# Reading a nanobody interface on riboflavin kinase

The surface this nanobody covers on *Candida glabrata* riboflavin kinase has a floor of β-strands, bordered by helices and exposed loops that mix charged, polar and hydrophobic side chains.

Target sequence: MTVRDVDVPIPEQPGAPYPIVTKCCDIVCGFGRGSSELGIPTANVPVDQLPEVVNKLELGVYFGYAKVTPVAHDLEQVEREDGRVVSYNYGSHLEEDNGDLEVLPVVLSVGKNPFYHNDFKTVEIHILHDFKSTFYGAKIKFNILGYVRPELDYTSKEALIEDIKTDIEISKQVLDTEPYRAHMAELLK

Starting nanobody: EVQLVESGGGVVQPGGSLRLSCAASGFTGGFFLMSWVRQAPGKGPEWVSSIRGDDGTTLYADSVKGRFTISRDNSKNTLYLQMNSLRPEDTALYYCAKERLTRQGITTYSSQGTLVTVSS

Modelled complex:
Amino acid sequence: MTVRDVDVPIPEQPGAPYPIVTKCCDIVCGFGRGSSELGIPTANVPVDQLPEVVNKLELGVYFGYAKVTPVAHDLEQVEREDGRVVSYNYGSHLEEDNGDLEVLPVVLSVGKNPFYHNDFKTVEIHILHDFKSTFYGAKIKFNILGYVRPELDYTSKEALIEDIKTDIEISKQVLDTEPYRAHMAELLK
Amino acid sequence: EVQLVESGGGVVQPGGSLRLSCAASGFTGGFFLMSWVRQAPGKGPEWVSSIRGDDGTTLYADSVKGRFTISRDNSKNTLYLQMNSLRPEDTALYYCAKERLTRQGITTYSSQGTLVTVSS
């Protein structure tokens, strides 16, 4: 069982290299046995659509804000490499009245892609919001405002889930401070 | 930079013993599951033994129970398979596998394999 150090200090305001602000990126389905099998909904973003500075980030957990935007496109079914079929609705079921289109807090993980010789980083975004449907094919604009912890290897799913809850708690507390909240404006352009 | 490198294979007489090692590098400490798998010539892969990362529980295929022992040295990040009372049907390419559990899910890494030949 991995023991987490929950006392990693986070500055009162973002400092270099943060903020890292992205352009609108594609939301794609993840690889194989991703975090969704652990009951944690995530949005995957192709790393080649991200600023080069992301390639220099340590593997681990980060926080920021994101905004999802629907795309006008026909619905389609996409087959993953593992043979699973995933529906791409391009955000057509996103609901403004449910707050789906607001600037929302996120917890991000930066890891490595197990299907590409482990040279490519993988960015997964957990938007801290209760969506009613999936939205593969929609666009996401986000920022990265700080670092929570390094990537850890877990001996059990229970230990991992406990750390994910702590990641969320830390990220919400920091993002709800004025110096970090001010960065929501970067996603309204 | 993630690597699993095994060693300890070779040629041995029936009834003999070998100890296989699998050194893991490029991992940040823990593991979810580590396993030994073998593949005899012209056959598919056969699971041999596993050790769980959470409590150290060991599991064995019926064909090796009582003869093989899986173990791990936490300080060296190394998995072992002690193989005793070897039989000709134990002849196979032996490789280790590691399941890694991170925030991004479960991934499996495998080594290339080391040949064990049991012949008189």

Residues are numbered sequentially along each chain, without an antibody numbering scheme. Every structure and outcome here is a computer prediction, and none has been measured in a laboratory. Each trial makes replacements in the binder and is compared with the template, meaning the best design so far.

## The strands and the neighbouring helix

What does Q104N do, in the binder's long CDR3 loop? It is predicted to diminish binding. Q104 hydrogen-bonds to the backbone of target S109 and T122 and to the S109 side chain, while resting against target E124. Asparagine keeps only the side-chain bond. It offers the same amide one carbon closer in, so the likely problem is reach. Glutamine stays.

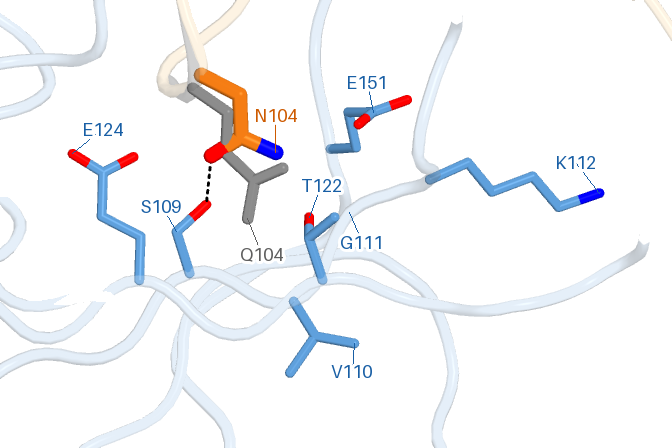
Q104N near target S109, T122 and E124, with the old side chain gray, the new one orange and target residues blue. The close-ups each come from a single predicted structure, whose polar contacts are dashed; the description keeps to bonds found in a majority of the models.

How does D54S+R103W fare? The predicted effect is positive, and this becomes the template. R103 forms a salt bridge with target D167 but sits near the like charge of target R149. Tryptophan hydrogen-bonds to D167 and settles among target I40, V61, V107, S109, H126, I164 and I168. Binder S54 largely gives up contact with target T155. Filling a mostly hydrophobic pocket plausibly explains the gain, though neither replacement is tested alone.

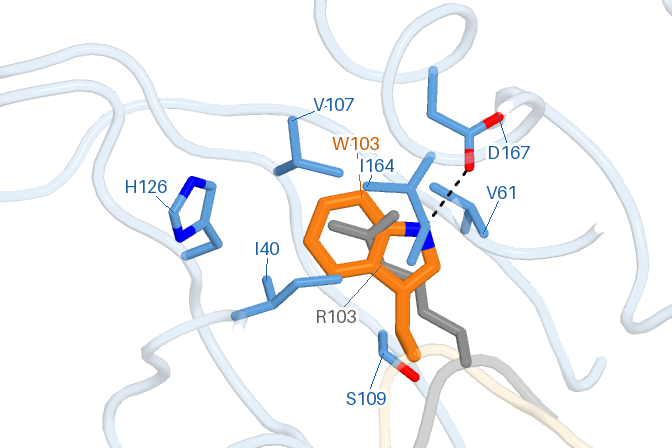
R103W among target I40, V61, V107, I164 and D167.

What follows from L101M+W103N? A predicted loss, so neither is kept. Like leucine, M101 lies against target Y154 and K157. N103 hydrogen-bonds to target R149 but loses all of tryptophan's pocket contacts. A small polar side chain probably leaves that space underfilled, although methionine may share the blame.

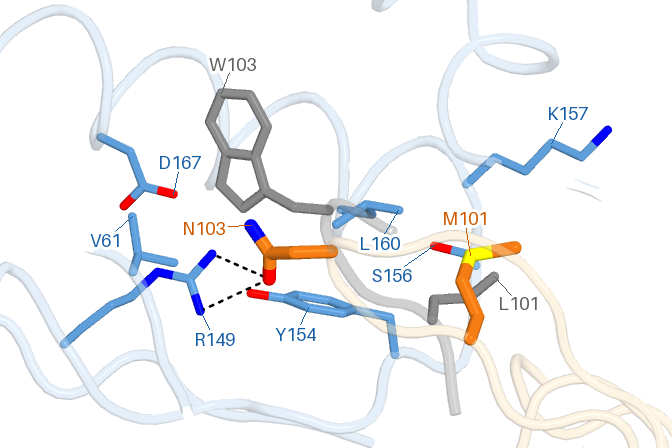
L101M+W103N with target V61, R149, Y154, K157 and D167.

And if the replacement is Q104H? The predicted effect is negative, and Q104 remains. Histidine touches plenty, hydrogen-bonding to target S109, E124 and the G111 backbone. Yet glutamine's bonds to the backbone of target S35, S109 and T122 disappear, suggesting that the particular partners matter more than contact as such.

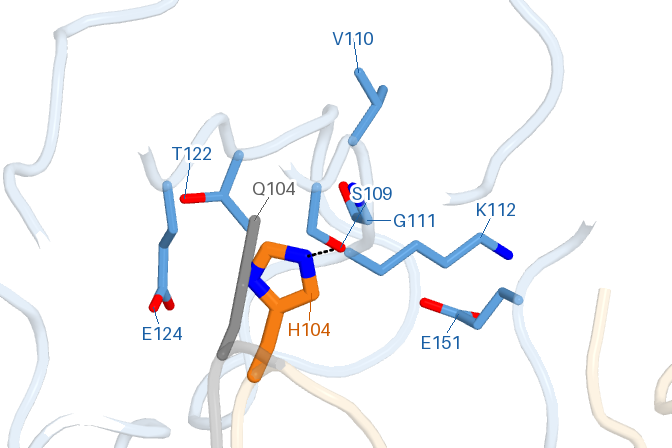
Q104H beside target S109, G111, T122 and E124.

## The loop around target D153 and the adjoining pocket

Where does G30R+G53N leave the design? Predicted binding is essentially unchanged, and the template stands. The glycines only graze target D153 and T155, whereas both new side chains lean on T155. Meanwhile binder T28 loses its hydrogen bonds to D153, so gains and losses may cancel.

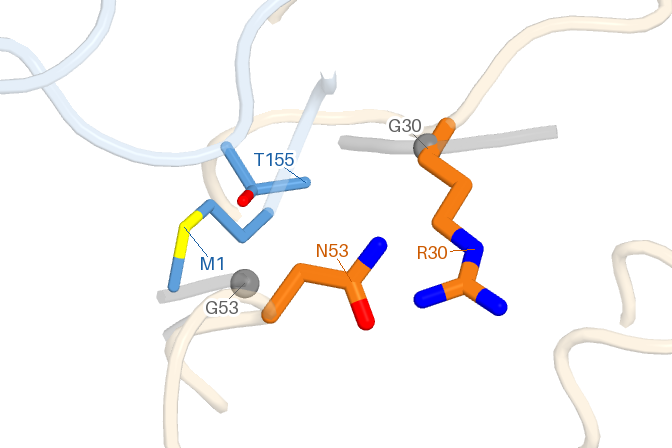
G30R+G53N near target M1 and T155, with the old binder laid onto the new pose.

What should we expect of F32L+W103R+T107I? It is predicted to diminish binding sharply and is set aside. Binder positions 32 and 107 still touch target S156 and P114, respectively. Arginine regains the salt bridge to target D167, but leaves V61 and V107 and again approaches the positive R149. The pocket is the likeliest source of the loss, though binder R100 also loses its salt bridge to target E151.

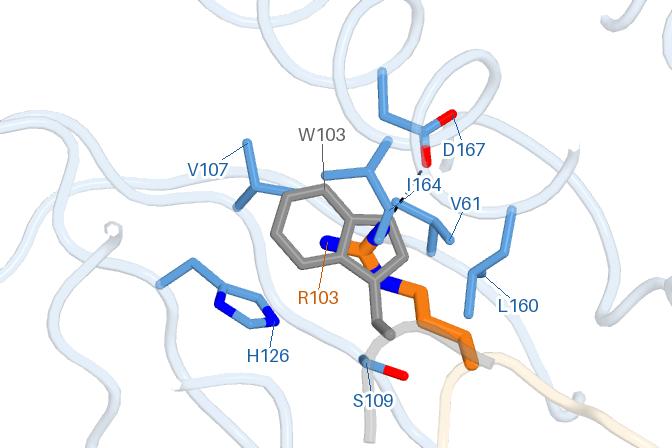
W103R among target V61, V107, H126, I164 and D167.

What comes of F27R, in CDR1? It is predicted to boost binding and joins the template. Phenylalanine simply rests against target D153, while arginine forms a salt bridge with it and hydrogen-bonds to the backbone of target E151. A positive side chain seems to suit this acidic stretch, even though binder T28 loses its bonds to D153.

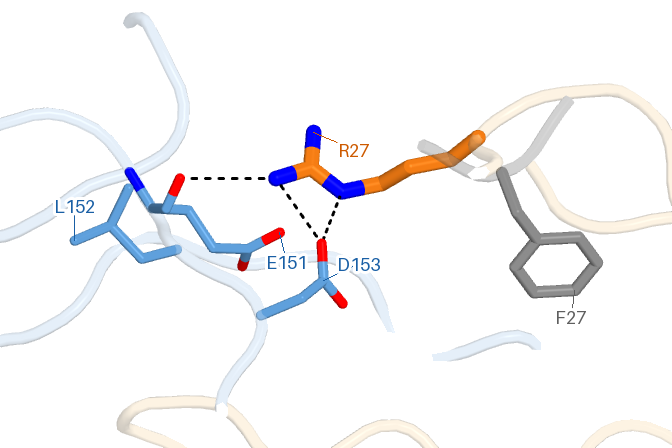
F27R beside target E151, L152 and D153, with the old binder laid onto the new pose.

How about G29R+G30K+M34E? This brings a predicted gain, and all three are carried forward. K30 reaches target T155, while neither position 29 nor 34 holds a steady target contact before or after. Binder S54 gains a backbone hydrogen bond with T155, and binder R100 closes against target D153. The loops may be seated better, but no single replacement can take the credit.

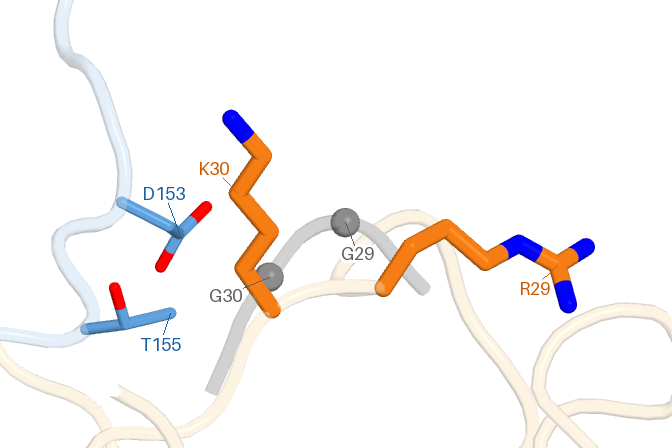
G29R+G30K near target D153 and T155.

## The strand floor and its flanking loops

Which way does R27F+F32Y+Q104S go? The predicted effect is strongly negative, so the template is unchanged. Serine trades glutamine's bonds to target S109 and T122 for a bond to E124. Y32 keeps target T155 and K157 but loses S156. F27 touches target D153, whereas R27 has no steady contact in the current template. The lost strand bonds are a reasonable suspect, though the replacements are entangled.

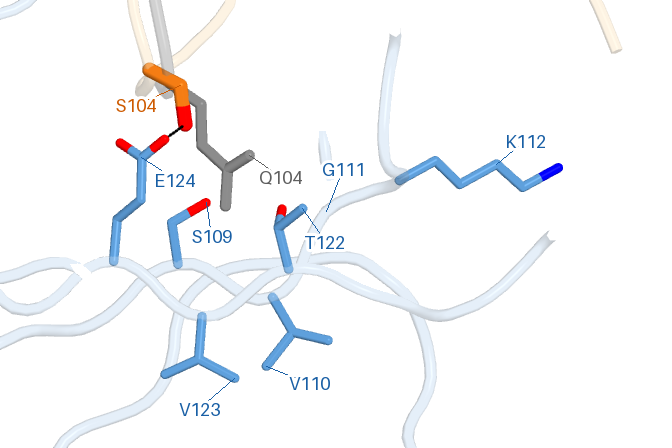
Q104S with target S109, G111, T122 and E124.

What happens with Q104S+T107V? A large predicted loss follows, and both are dropped. Serine again bonds only to target E124. Valine, shaped like threonine but lacking its hydroxyl, preserves contact with target P114. Binder W103 also loses contacts with target S35 and V107, so the disturbance may spread along CDR3.

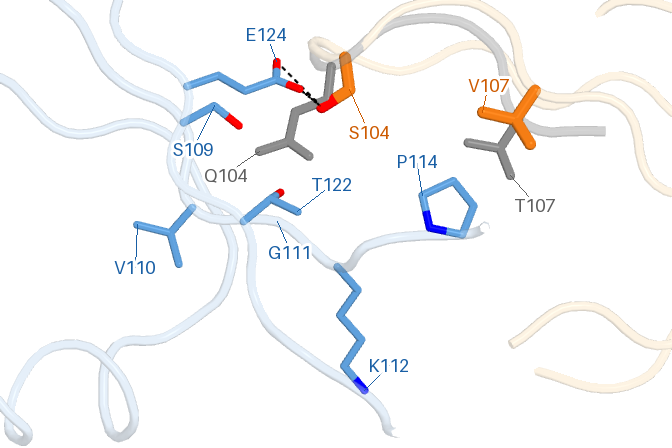
Q104S+T107V near target S109, P114, T122 and E124.

How does the interface take Q104Y? Tyrosine is predicted to diminish binding greatly and is not kept. It still hydrogen-bonds to the backbone of target S109 and T122, and adds G111, so those bonds do not explain the result. It does lose the S109 side-chain bond, and binder T102 and W103 lose contacts with target E151 and S35, respectively. Perhaps the bulky ring displaces its neighbours.

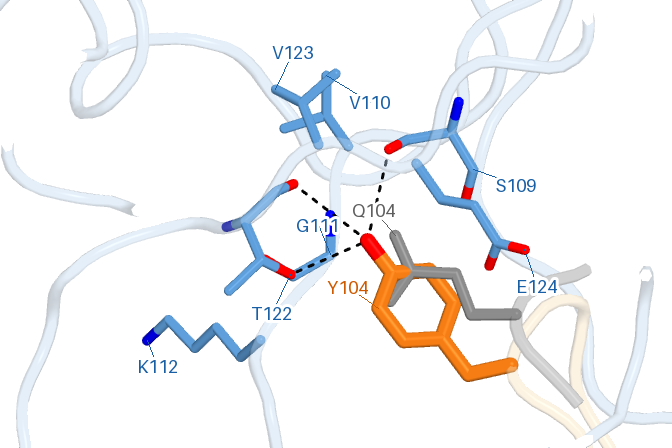
Q104Y beside target S109, G111, T122 and E124.

What is the effect of F31H+Q104K+T107Y? It is a large predicted loss, leaving the template as it is. Lysine forms a salt bridge with target E124 but gives up the bonds to the S109 and T122 backbone. Y107 extends from target P114 to F115, and binder position 31 stays marginal. An attractive charge pair apparently cannot offset what this combination disturbs.

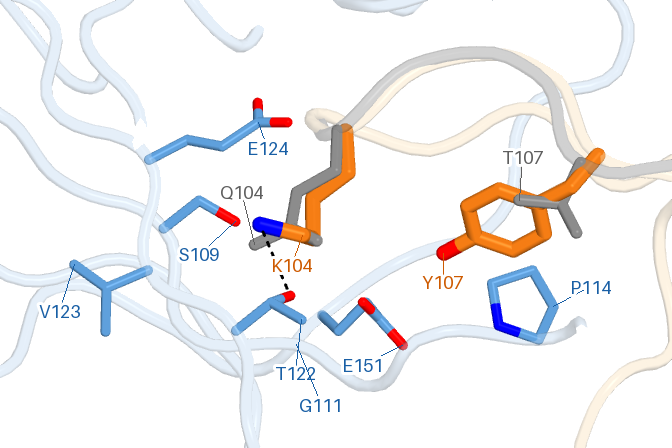
Q104K+T107Y with target S109, P114, T122 and E124.

Suppose the trial is E99Y+I106Q+Y109M: what then? Its predicted effect is strongly negative, and none is retained. Binder E99 loses its salt bridge to target R33, and position 106 loses both its backbone bond and its close fit with that arginine. M109 also abandons tyrosine's contact with target P114. This flank appears to loosen at several points, any of which could matter.

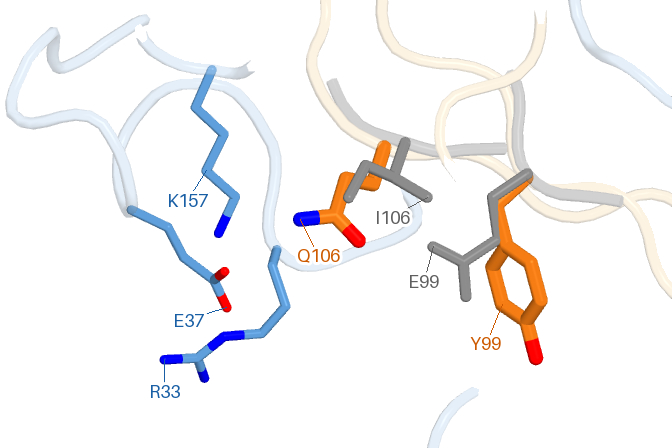
E99Y+I106Q near target R33, E37 and K157.

## The pocket and its rim

What does W103R+Q104H bring? The pair is predicted to diminish binding steeply and is discarded. Arginine keeps target I164 and D167 as partners, but loses T42, V61 and V107 and sits near R149. Histidine again misses the backbone of target S109 and T122. Binder I106, T107 and Y109 lose contacts too, suggesting that positions 103 and 104 help seat the rest of CDR3.

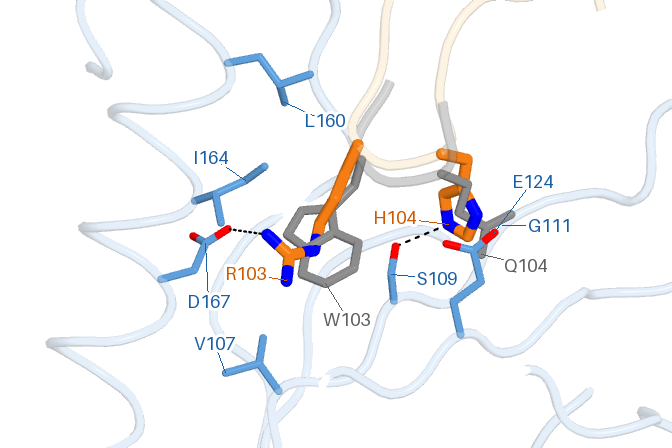
W103R+Q104H among target V107, S109, E124, I164 and D167.

How does R27Y+K30R+L101Q compare? It gives a large predicted loss, so the template holds. Y27 gains a hydrogen bond to target D153, and R30 touches target T155 as lysine does. Q101 keeps the backbone bond to target Y154 but loses leucine's contacts with S156 and K157. A polar amide may fit poorly beside target Y154 and L160, though this trial does not isolate it.

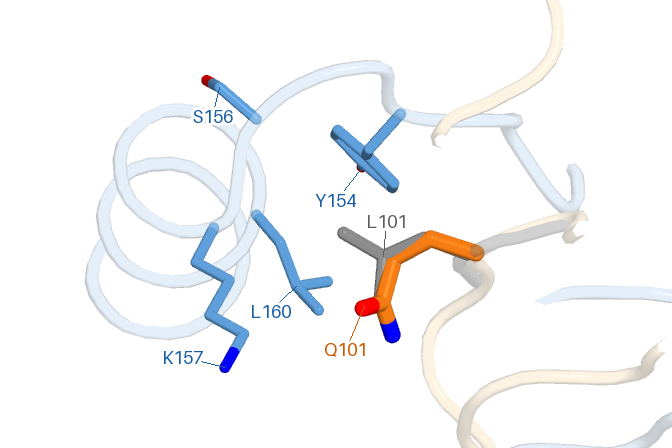
L101Q against target Y154, S156, K157 and L160.

And what of K30G+S54D+W103R? The predicted effect is heavily negative, and nothing carries forward. Glycine gives up lysine's hold on target T155. D54 keeps serine's contacts but brings a negative charge near target E158, while R103 loses target V61 and V107 and approaches R149. Charge repulsion and a poorly filled pocket may both contribute.

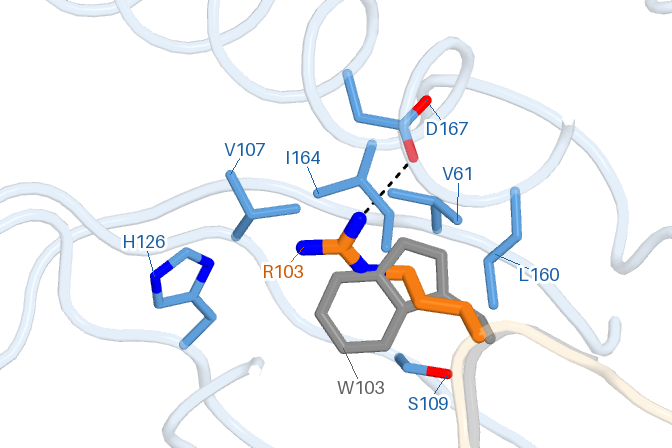
W103R with target V61, V107, S109, I164 and D167.

## Between target S109 and T122

What does Q104I do? Isoleucine is predicted to diminish binding, and glutamine stays. The branched hydrocarbon still touches target E124, but it cannot hydrogen-bond to S109 or T122. That probably leaves polar groups on the strands without a partner.

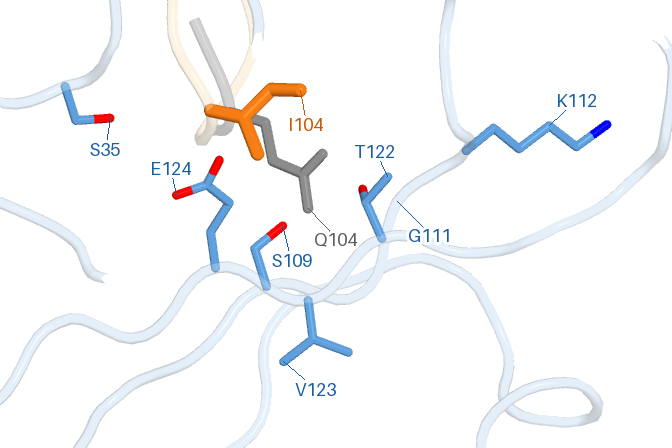
Q104I near target S109, T122 and E124.

What does Q104S do on its own? It produces a predicted loss and is not adopted. Serine bonds to target E124 but seems too short to bridge S109 and T122, and binder W103 loses its bonds to target S35 and D167. The loss is smaller than with Q104S+T107V or R27F+F32Y+Q104S on the same template, suggesting that the accompanying replacements add a cost there.

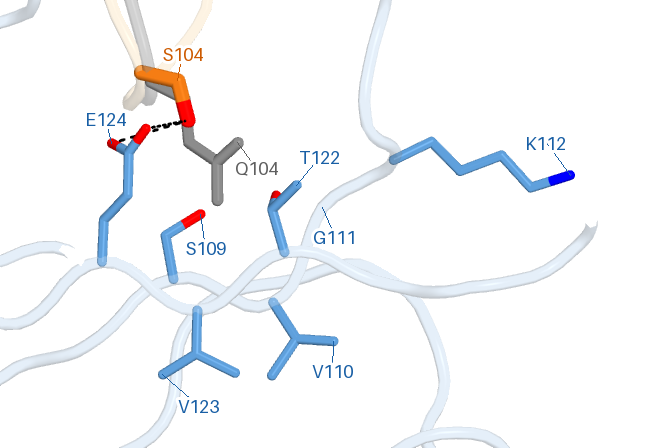
Q104S beside target S109, T122 and E124.

## The whole interface

The best design carries F27R+G29R+G30K+M34E+D54S+R103W. It shows a large predicted gain over the starting nanobody, and its interface is modelled with confidence.

Final sequence: EVQLVESGGGVVQPGGSLRLSCAASGRTRKFFLESWVRQAPGKGPEWVSSIRGSDGTTLYADSVKGRFTISRDNSKNTLYLQMNSLRPEDTALYYCAKERLTWQGITTYSSQGTLVTVSS

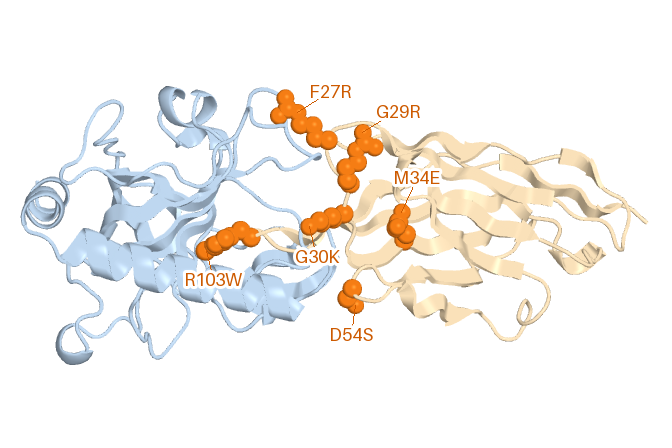
The whole final complex, with the target pale blue, the binder pale orange and side chains that differ from the start as orange spheres.

What, then, does this target want from a binder? The predictions favor a CDR3 built around W103 and Q104. Position 103 does best with a large aromatic side chain that fills the pocket of target V61, V107 and I164 while hydrogen-bonding to D167. Position 104 does best with glutamine, whose length and amide reach target S109 and T122. The shorter, aromatic and hydrophobic alternatives tested alone all give predicted losses, as does lysine in combination.

Around this core, the favored design keeps hydrophobic L101 against target Y154 and K157, and positive R100 paired with target E151 and D153. It also keeps acidic E99 and the I106 backbone on target R33, with T107 and Y109 against target P114. Support for these comes from modelled contacts and combined replacements, so it is less direct. In CDR1, the predictions favor R27 and the group R29, K30 and E34, although added positive charge is no guarantee, as G30R+G53N shows.

The predictions argue against underfilling the pocket, placing a positive charge near target R149 or, more tentatively, a negative one near target E158, and trading away glutamine's fit to the strands for new contacts nearby.